# Shaping a nanobody against KefG

The target is KefG, a bacterial ancillary protein of glutathione-regulated potassium efflux: MSFVLVVFVHPAVRRSRLNRSLRDAVRDLEGVRVHDLYETYPDFFIDVAAEQAVLREAGALVVQHPIYWYSCPALLKEWFDLVWQQGFAFGPGERALAGKPWVSAVSTGSQPGAYHPEGLHRFTLEEILRPFEATARLCGMTWQDPFVTHDAVGVSAEVVREIGQAYRRRLEALRDALKGP

The starting binder is a nanobody: QVQLVESGGGLVQAGGSLRLSCAASERILSLFAMGWFRQAPGKEREFVAAIYWGEGYTDYADSVKGRFTISRDNNKNTISLQMNSLKPEDTAVYYCAALSVRVYSRSKLDYEHWGQGTQVTVSS

Backbone model:
Amino acid sequence: MSFVLVVFVHPAVRRSRLNRSLRDAVRDLEGVRVHDLYETYPDFFIDVAAEQAVLREAGALVVQHPIYWYSCPALLKEWFDLVWQQGFAFGPGERALAGKPWVSAVSTGSQPGAYHPEGLHRFTLEEILRPFEATARLCGMTWQDPFVTHDAVGVSAEVVREIGQAYRRRLEALRDALKGP
Amino acid sequence: QVQLVESGGGLVQAGGSLRLSCAASERILSLFAMGWFRQAPGKEREFVAAIYWGEGYTDYADSVKGRFTISRDNNKNTISLQMNSLKPEDTAVYYCAALSVRVYSRSKLDYEHWGQGTQVTVSS
Repeated sequence: MSFVLVVFVHPAVRRSRLNRSLRDAVRDLEGVRVHDLYETYPDFFIDVAAEQAVLREAGALVVQHPIYWYSCPALLKEWFDLVWQQGFAFGPGERALAGKPWVSAVSTGSQPGAYHPEGLHRFTLEEILRPFEATARLCGMTWQDPFVTHDAVGVSAEVVREIGQAYRRRLEALRDALKGP
Repeated sequence: QVQLVESGGGLVQAGGSLRLSCAASERILSLFAMGWFRQAPGKEREFVAAIYWGEGYTDYADSVKGRFTISRDNNKNTISLQMNSLKPEDTAVYYCAALSVRVYSRSKLDYEHWGQGTQVTVSS
């Protein structure tokens, strides 16, 4: 039975109540597997074969991380660079990820209005996520609407719990779609 | 539970305008986001626009950006969608939707409450 793989990428998880809570809200969900990248590879020595094996088995991918410097934490980039090889992820060969959904689950430390031509960051979050969308499309994946939270530091514990419940529902829907008709 | 009632749909010629309204049964201040989705015959329900409580941030699908404007009226407990420069491709049933959780989403899967829909038909 195929599963939803959550690649959780946060270098300072103890400092992120929101990201930790989202991970924990789905960790016990049947058909969802959480893969904590910084916990597994704190030294950046990625086991490429093991990562490719789990990606092969997964039916859908959720990439969960904070937006760092309009992108992602460094280990996620290293993971793409080393694991998503020609012949496995793209180009001639297996294309092991083709047809699989991709959901970006991202958090920011800014208000959403900052991601606007007239705001602090000048570009929309959609524009900032374009490199991930391009990666998904190159690999034949189906890009889904992102799950986005803003002002990650400013939210209360009650709001964090509610967001976690919404995240869980989103992943349940993604999981259930894997079963098909 | 939150009930949403759309109004303002109808038939209009291409290039024309319509204004949709959605009334909520509970105070819209208790909701985090309200928005509009649409569904053409034989197609999936798709995102049109959303307005978020707090700072009033708005988001639009690329296909309607610059033509449609979402707004809210806290006193009347409604949101509206002003639709200008309408095209035949805009023909669909338009649904009002809402969520109470602080998530900025274009996905119908994240929205908790839905209206019954109002038909918009744009003739050539």

The site spans a target strand, F147 to H150, a helical face running from V159 to A173, and nearby residues including P112, E126 and D145. The nanobody meets it mainly through CDR3, with some contact from CDR2. Numbering is sequential along each chain and follows no antibody scheme. All structures and binding effects here are computed, not measured.

Each candidate edits the working design, meaning the best binder so far.

## The tyrosines and their CDR3 neighbours

Candidate 1 is Y57S, at a CDR2 tyrosine that rests on target P112. For this binder, the edit is predicted to hinder binding, and it is dropped. The serine cannot be placed reliably, but it is probably too small to cover the proline as an aromatic ring does.

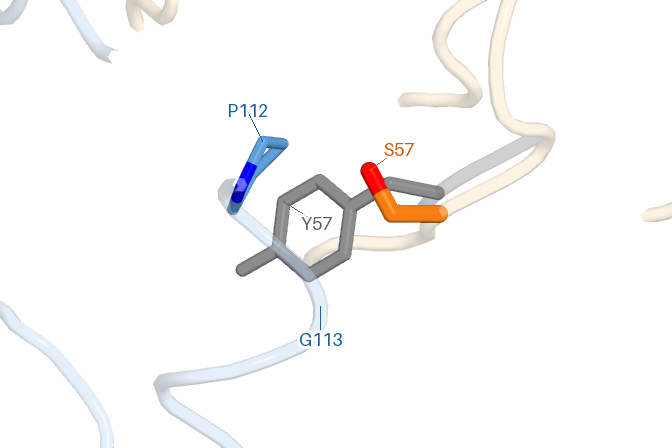
Y57S near target P112 and G113, with the old side chain gray, the new one orange and target residues blue. Throughout, dashed lines are the polar contacts of just the one model drawn; only those that persist from model to model count as bonds in the text.

Candidate 2 is Y104K/S107Y/L109H. Binder Y104 lies against target P112, V148 and H150, and shares a backbone hydrogen bond with V148. Binder S107 grazes target D145 and R170, while L109 covers target R170 and A173. According to the structural model, the combination greatly decreases binding, so it is discarded. No dependable pose emerges. Placing polar groups on nonpolar surfaces may be costly, though no edit is isolated.

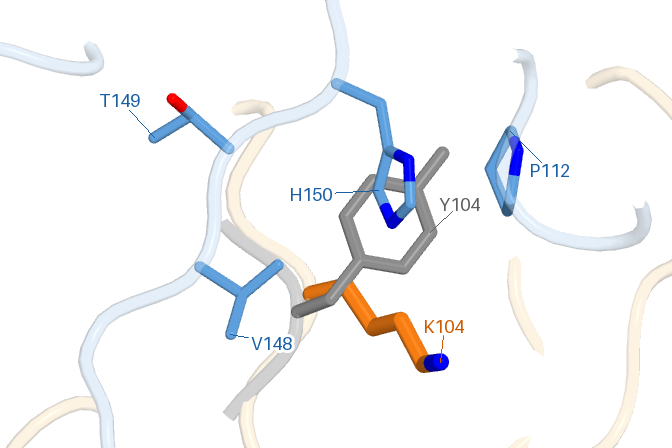
Y104K beside target P112, V148, T149 and H150.

Candidate 3 is L29D/R102V/D110F. Binder L29, in CDR1, has no lasting target contact. Binder R102 forms a salt bridge with target D151 and leans on V155, V159 and I163; binder D110 pairs with target R170 and touches F147. The predicted effect is a large impairment, and the starting design stays. The new arrangement is uncertain, but removing both salt bridges is a plausible cause.

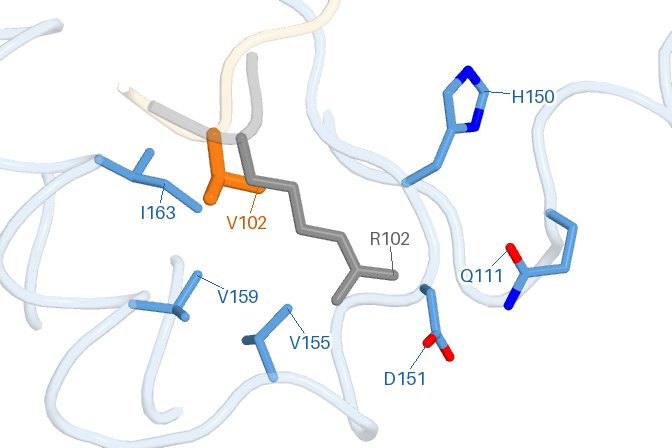
R102V laid onto the earlier pose, near target D151, V155, V159 and I163.

Candidate 4, Y57R/Y104M/L109F, replaces both tyrosines touching target P112 and the leucine on target R170 and A173. These edits are expected to hinder binding severely, and none is kept. Their contacts are unresolved; lost rings or crowding at the helix could be responsible.

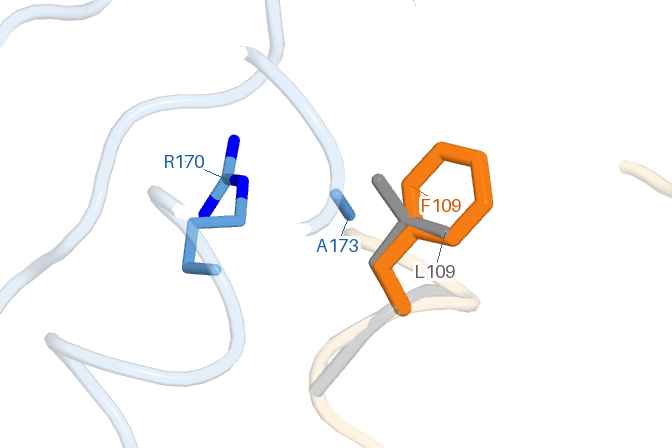
L109F laid onto the earlier pose, beside target R170 and A173.

Candidate 5, Y57R/R102P/Y104F, changes the same tyrosines and the arginine paired with target D151. In the model, binding decreases sharply, so the starting design remains. The pose is unreliable. Phenylalanine preserves a ring at 104, but the ring at 57 is gone and proline may distort CDR3 by restricting its backbone.

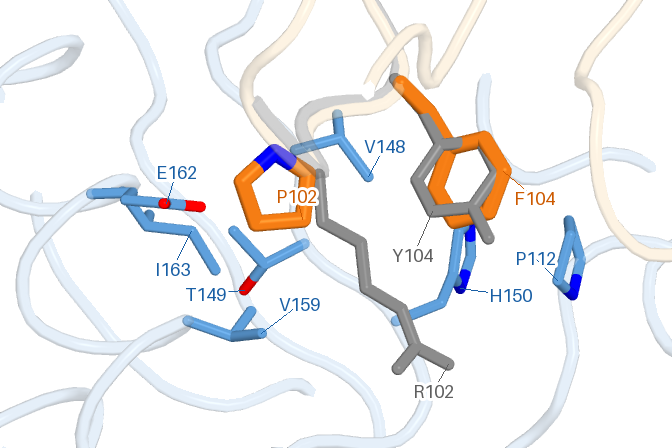
R102P/Y104F laid onto the earlier pose, near target P112, V148, H150, V159 and I163.

## The nonpolar patch and the helical face

Candidate 6 is V103I/R106K. Binder V103 sits against target F147 and I163, while R106 forms a salt bridge with target E126 and touches D145. The predicted effect is an improvement, and both edits enter the working design. Binder I103 keeps the same partners, and K106 keeps the bridge. Packing against target D145 lapses at 106, as does that of binder Y104 against target V148. Isoleucine's extra carbon may fill the nonpolar patch better, although the paired edits cannot be separated.

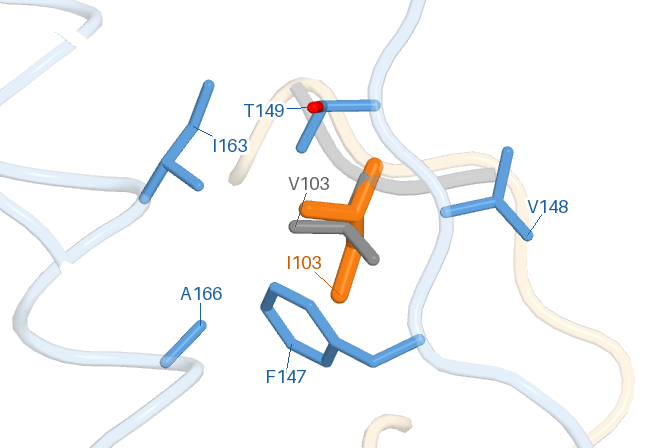
V103I among target F147, V148, T149, I163 and A166.

Candidate 7, L109V, shortens the side chain lying on target R170 and A173. For this binder, the edit is predicted to help binding, and it is carried forward. Valine keeps both partners, binder Y104 regains its packing on target V148, and binder S107 eases away from target D145. The smaller residue probably lets the loop settle more comfortably.

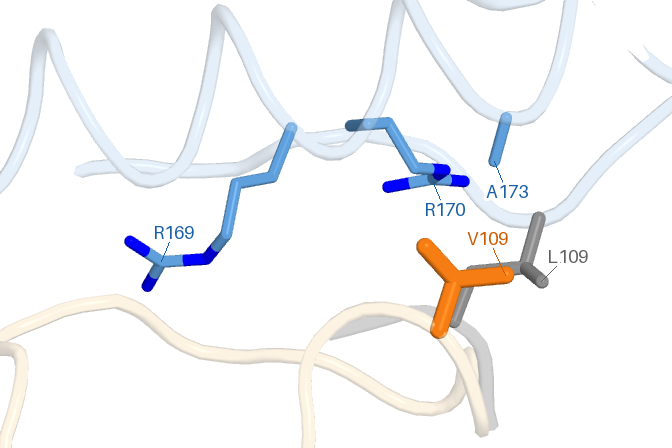
L109V against target R169, R170 and A173.

## The charged rim and adjoining contacts

Candidate 8, K106H/E112M, replaces the residues that form salt bridges with target E126 and R169, respectively. According to the structural model, binding is essentially unaffected, and the working design stays. Both bridges disappear, but H106 still touches target D145 and M112 lies along target R169. These charge pairs may contribute little overall, as often happens where water competes for them.

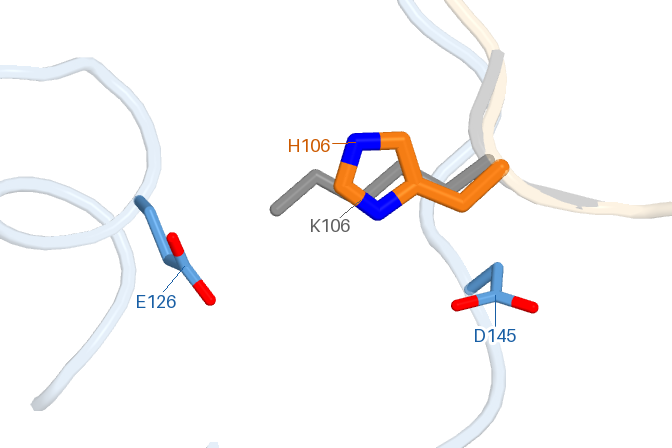
K106H near target E126 and D145.

Candidate 9, S107Y, enlarges a serine that only brushes target D145 and R170. The computed result is a large impairment, so serine stays. The tyrosine packs against both and hydrogen bonds to target Q144. Meanwhile, binder R102 loses target D151 and V155, and binder Y104 loses its packing on target V148. The ring seems to gain local contacts by displacing the rest of the loop.

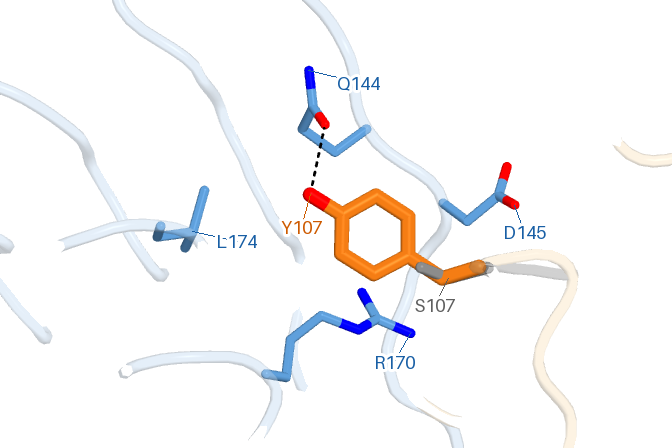
S107Y among target Q144, D145, R170 and L174.

Candidate 10, Y57F/Y104L/D110G, alters the tyrosine on target P112, the tyrosine along the target strand, and the aspartate paired with target R170. The set is predicted to hinder binding greatly and is dropped. No pose is trustworthy, but losing the ring at 104 and the charge at 110 could both matter.

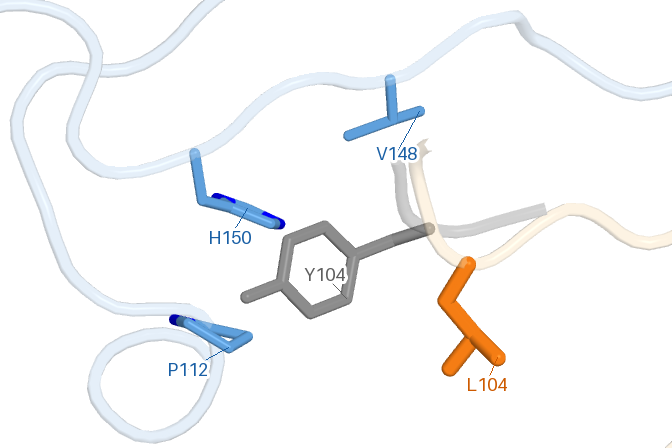
Y104L laid onto the earlier pose, beside target P112, V148 and H150.

Candidate 11, S107I/D110S, changes the serine skimming target D145 and R170 and the aspartate bridging to that arginine. Modelled binding decreases steeply, and neither edit is kept. The contacts are uncertain; added bulk at 107 and the missing negative charge are both reasonable suspects.

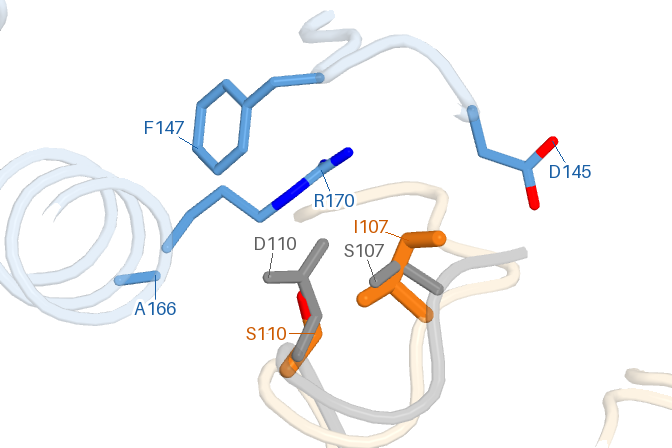
S107I/D110S near target D145, F147, A166 and R170.

Candidate 12 is T58R/K106R/E112R. Binder T58 has no stable target contact, K106 pairs with target E126 and touches D145, and E112 pairs with target R169. The prediction is an improvement, and this becomes the working design. Binder R58 still has no steady partner, and the restored R106 keeps the lysine's contacts. Binder R112 lies against target R169 despite their like charges, while R102 loses target D151 and V155. These contacts do not explain the gain.

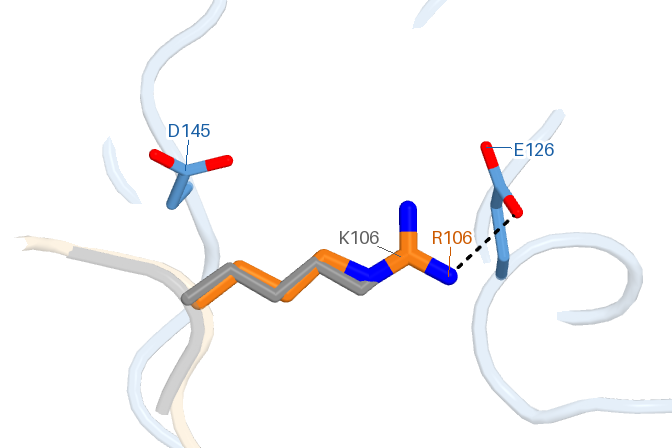
K106R beside target E126 and D145.

## The CDR2 edge and the CDR3 flanks

Candidate 13 is E55D/V109L. Binder E55 lightly touches target Q111 and P112, and V109 rests on target R170 and A173. For this binder, the pair is expected to hinder binding strongly, so it is discarded. Binder D55 now packs against target P112, and leucine keeps valine's partners. The contacts reveal little, but the result agrees with the earlier preference for valine at 109.

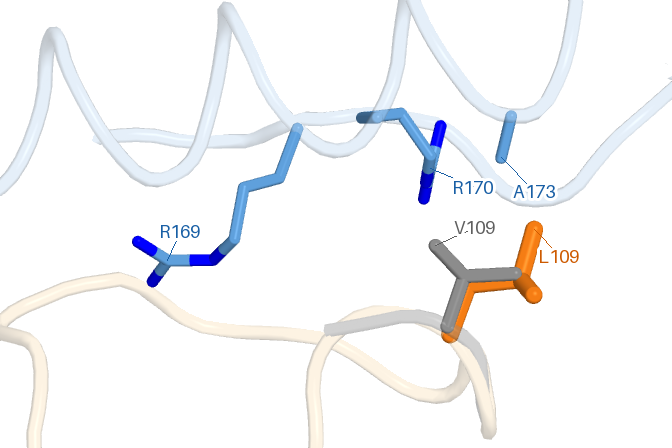
V109L against target R169, R170 and A173.

Candidate 14, E55D/S100R, shortens the same glutamate near target Q111 and P112 and replaces a CDR3 serine with no regular target contact. According to the structural model, binding decreases, and the working design stands. Binder D55 only skims target P112 and G113, and R100 finds no lasting partner. The cause is unclear from these contacts.

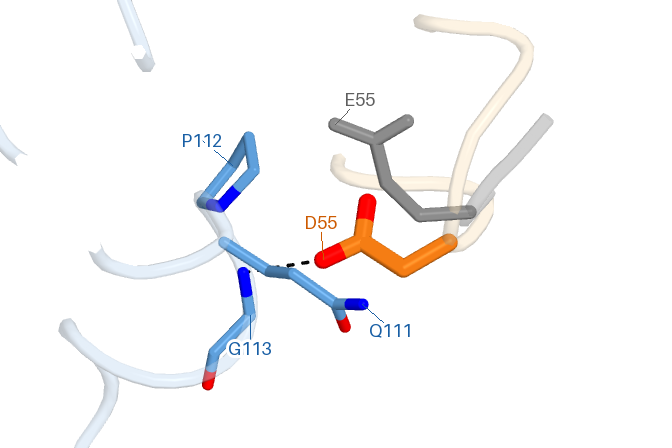
E55D near target Q111, P112 and G113.

Candidate 15 is S107K, at a serine that now hydrogen bonds to target R170. The predicted effect is a large impairment, and the edit is dropped. Lysine cannot be placed with confidence. Like tyrosine, it is probably too large here, and its charge may also repel the target arginine.

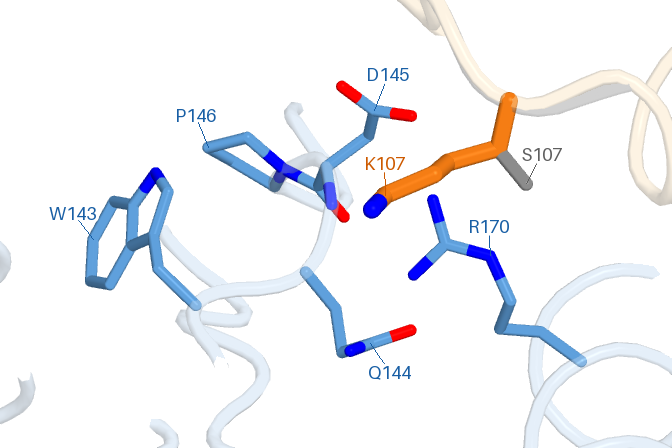
S107K laid onto the earlier pose, near target Q144, D145, P146 and R170.

Candidate 16 is V101Q/S105L. Binder V101 sits on target I163 and A166, while S105 just reaches target P146 and R170. The pair is predicted to hinder binding severely and is set aside. The pose is unresolved; a polar amide on a nonpolar patch, or crowding by leucine, could explain the loss.

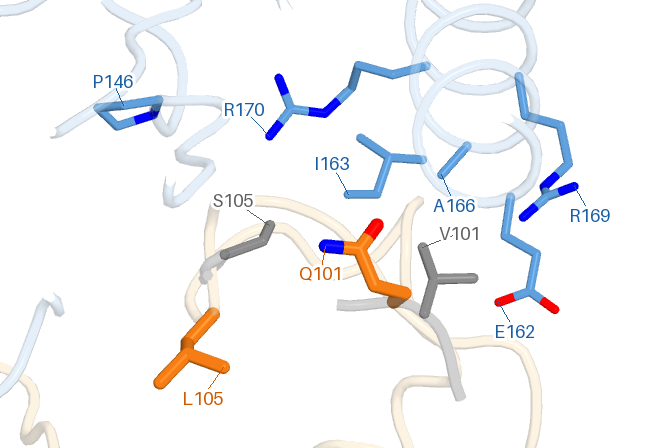
V101Q/S105L laid onto the earlier pose, near target P146, I163, A166 and R170.

Candidate 17, E55D/S107N/V109L, changes the glutamate near target P112, the serine bonded to target R170, and the valine on target R170 and A173. In the model, binding decreases greatly, so the working design stays. Binder D55 hydrogen bonds to the backbone of target G113. Binder N107 bonds to target D145 and packs against it and R170, while L109 loses target A173. Extra bulk at 107 and 109 may outweigh the new hydrogen bonds.

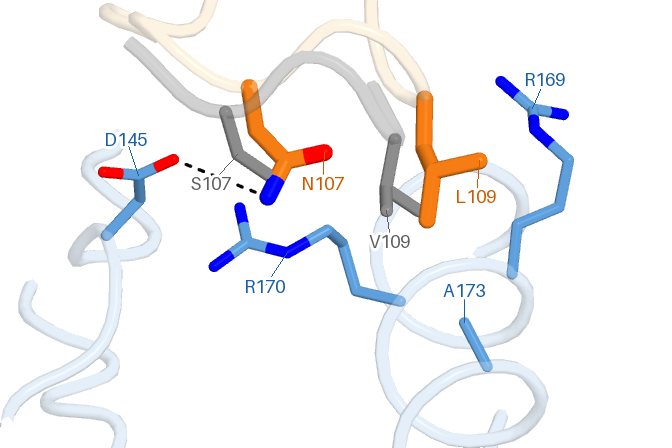
S107N/V109L near target D145, R169, R170 and A173.

## The whole interface

The best design overall is candidate 12, which differs from the start by T58R/V103I/L109V/E112R: QVQLVESGGGLVQAGGSLRLSCAASERILSLFAMGWFRQAPGKEREFVAAIYWGEGYRDYADSVKGRFTISRDNNKNTISLQMNSLKPEDTAVYYCAALSVRIYSRSKVDYRHWGQGTQVTVSS

It is predicted to bind far better than the starting nanobody, with moderate confidence in the modelled interface.

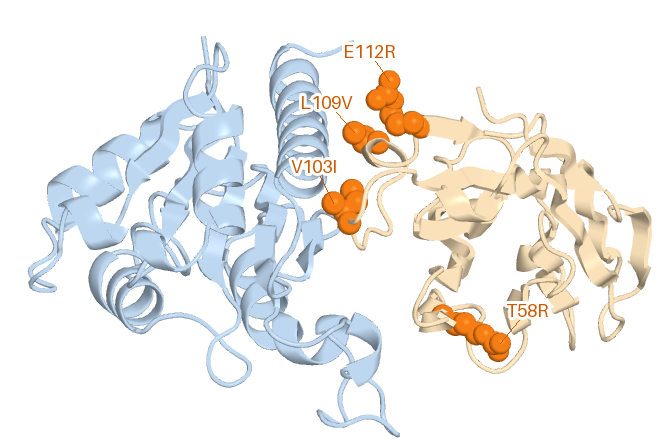
The final complex, with the target pale blue, the binder pale orange and the side chains changed from the start as orange spheres.

The predictions favor a CDR3 with compact nonpolar side chains: V101 on target I163 and A166, I103 on target F147 and I163, and V109 on target R170 and A173. Of these, only valine at 109 is supported by an isolated edit. They also favor keeping binder Y57 against target P112 and a small serine at 107 beside target R170.

Binder Y104 along the target strand, D110 paired with target R170, and R102 on target V159 look worth preserving, although they are only ever replaced alongside other edits. At binder 106, either arginine or lysine reaches target E126, but charge pairing there and at 112 appears less essential.

The changes to avoid, by these predictions, are enlarging binder 107 or 109, stripping away the aromatic rings, and adding local contacts at the expense of the whole loop's fit.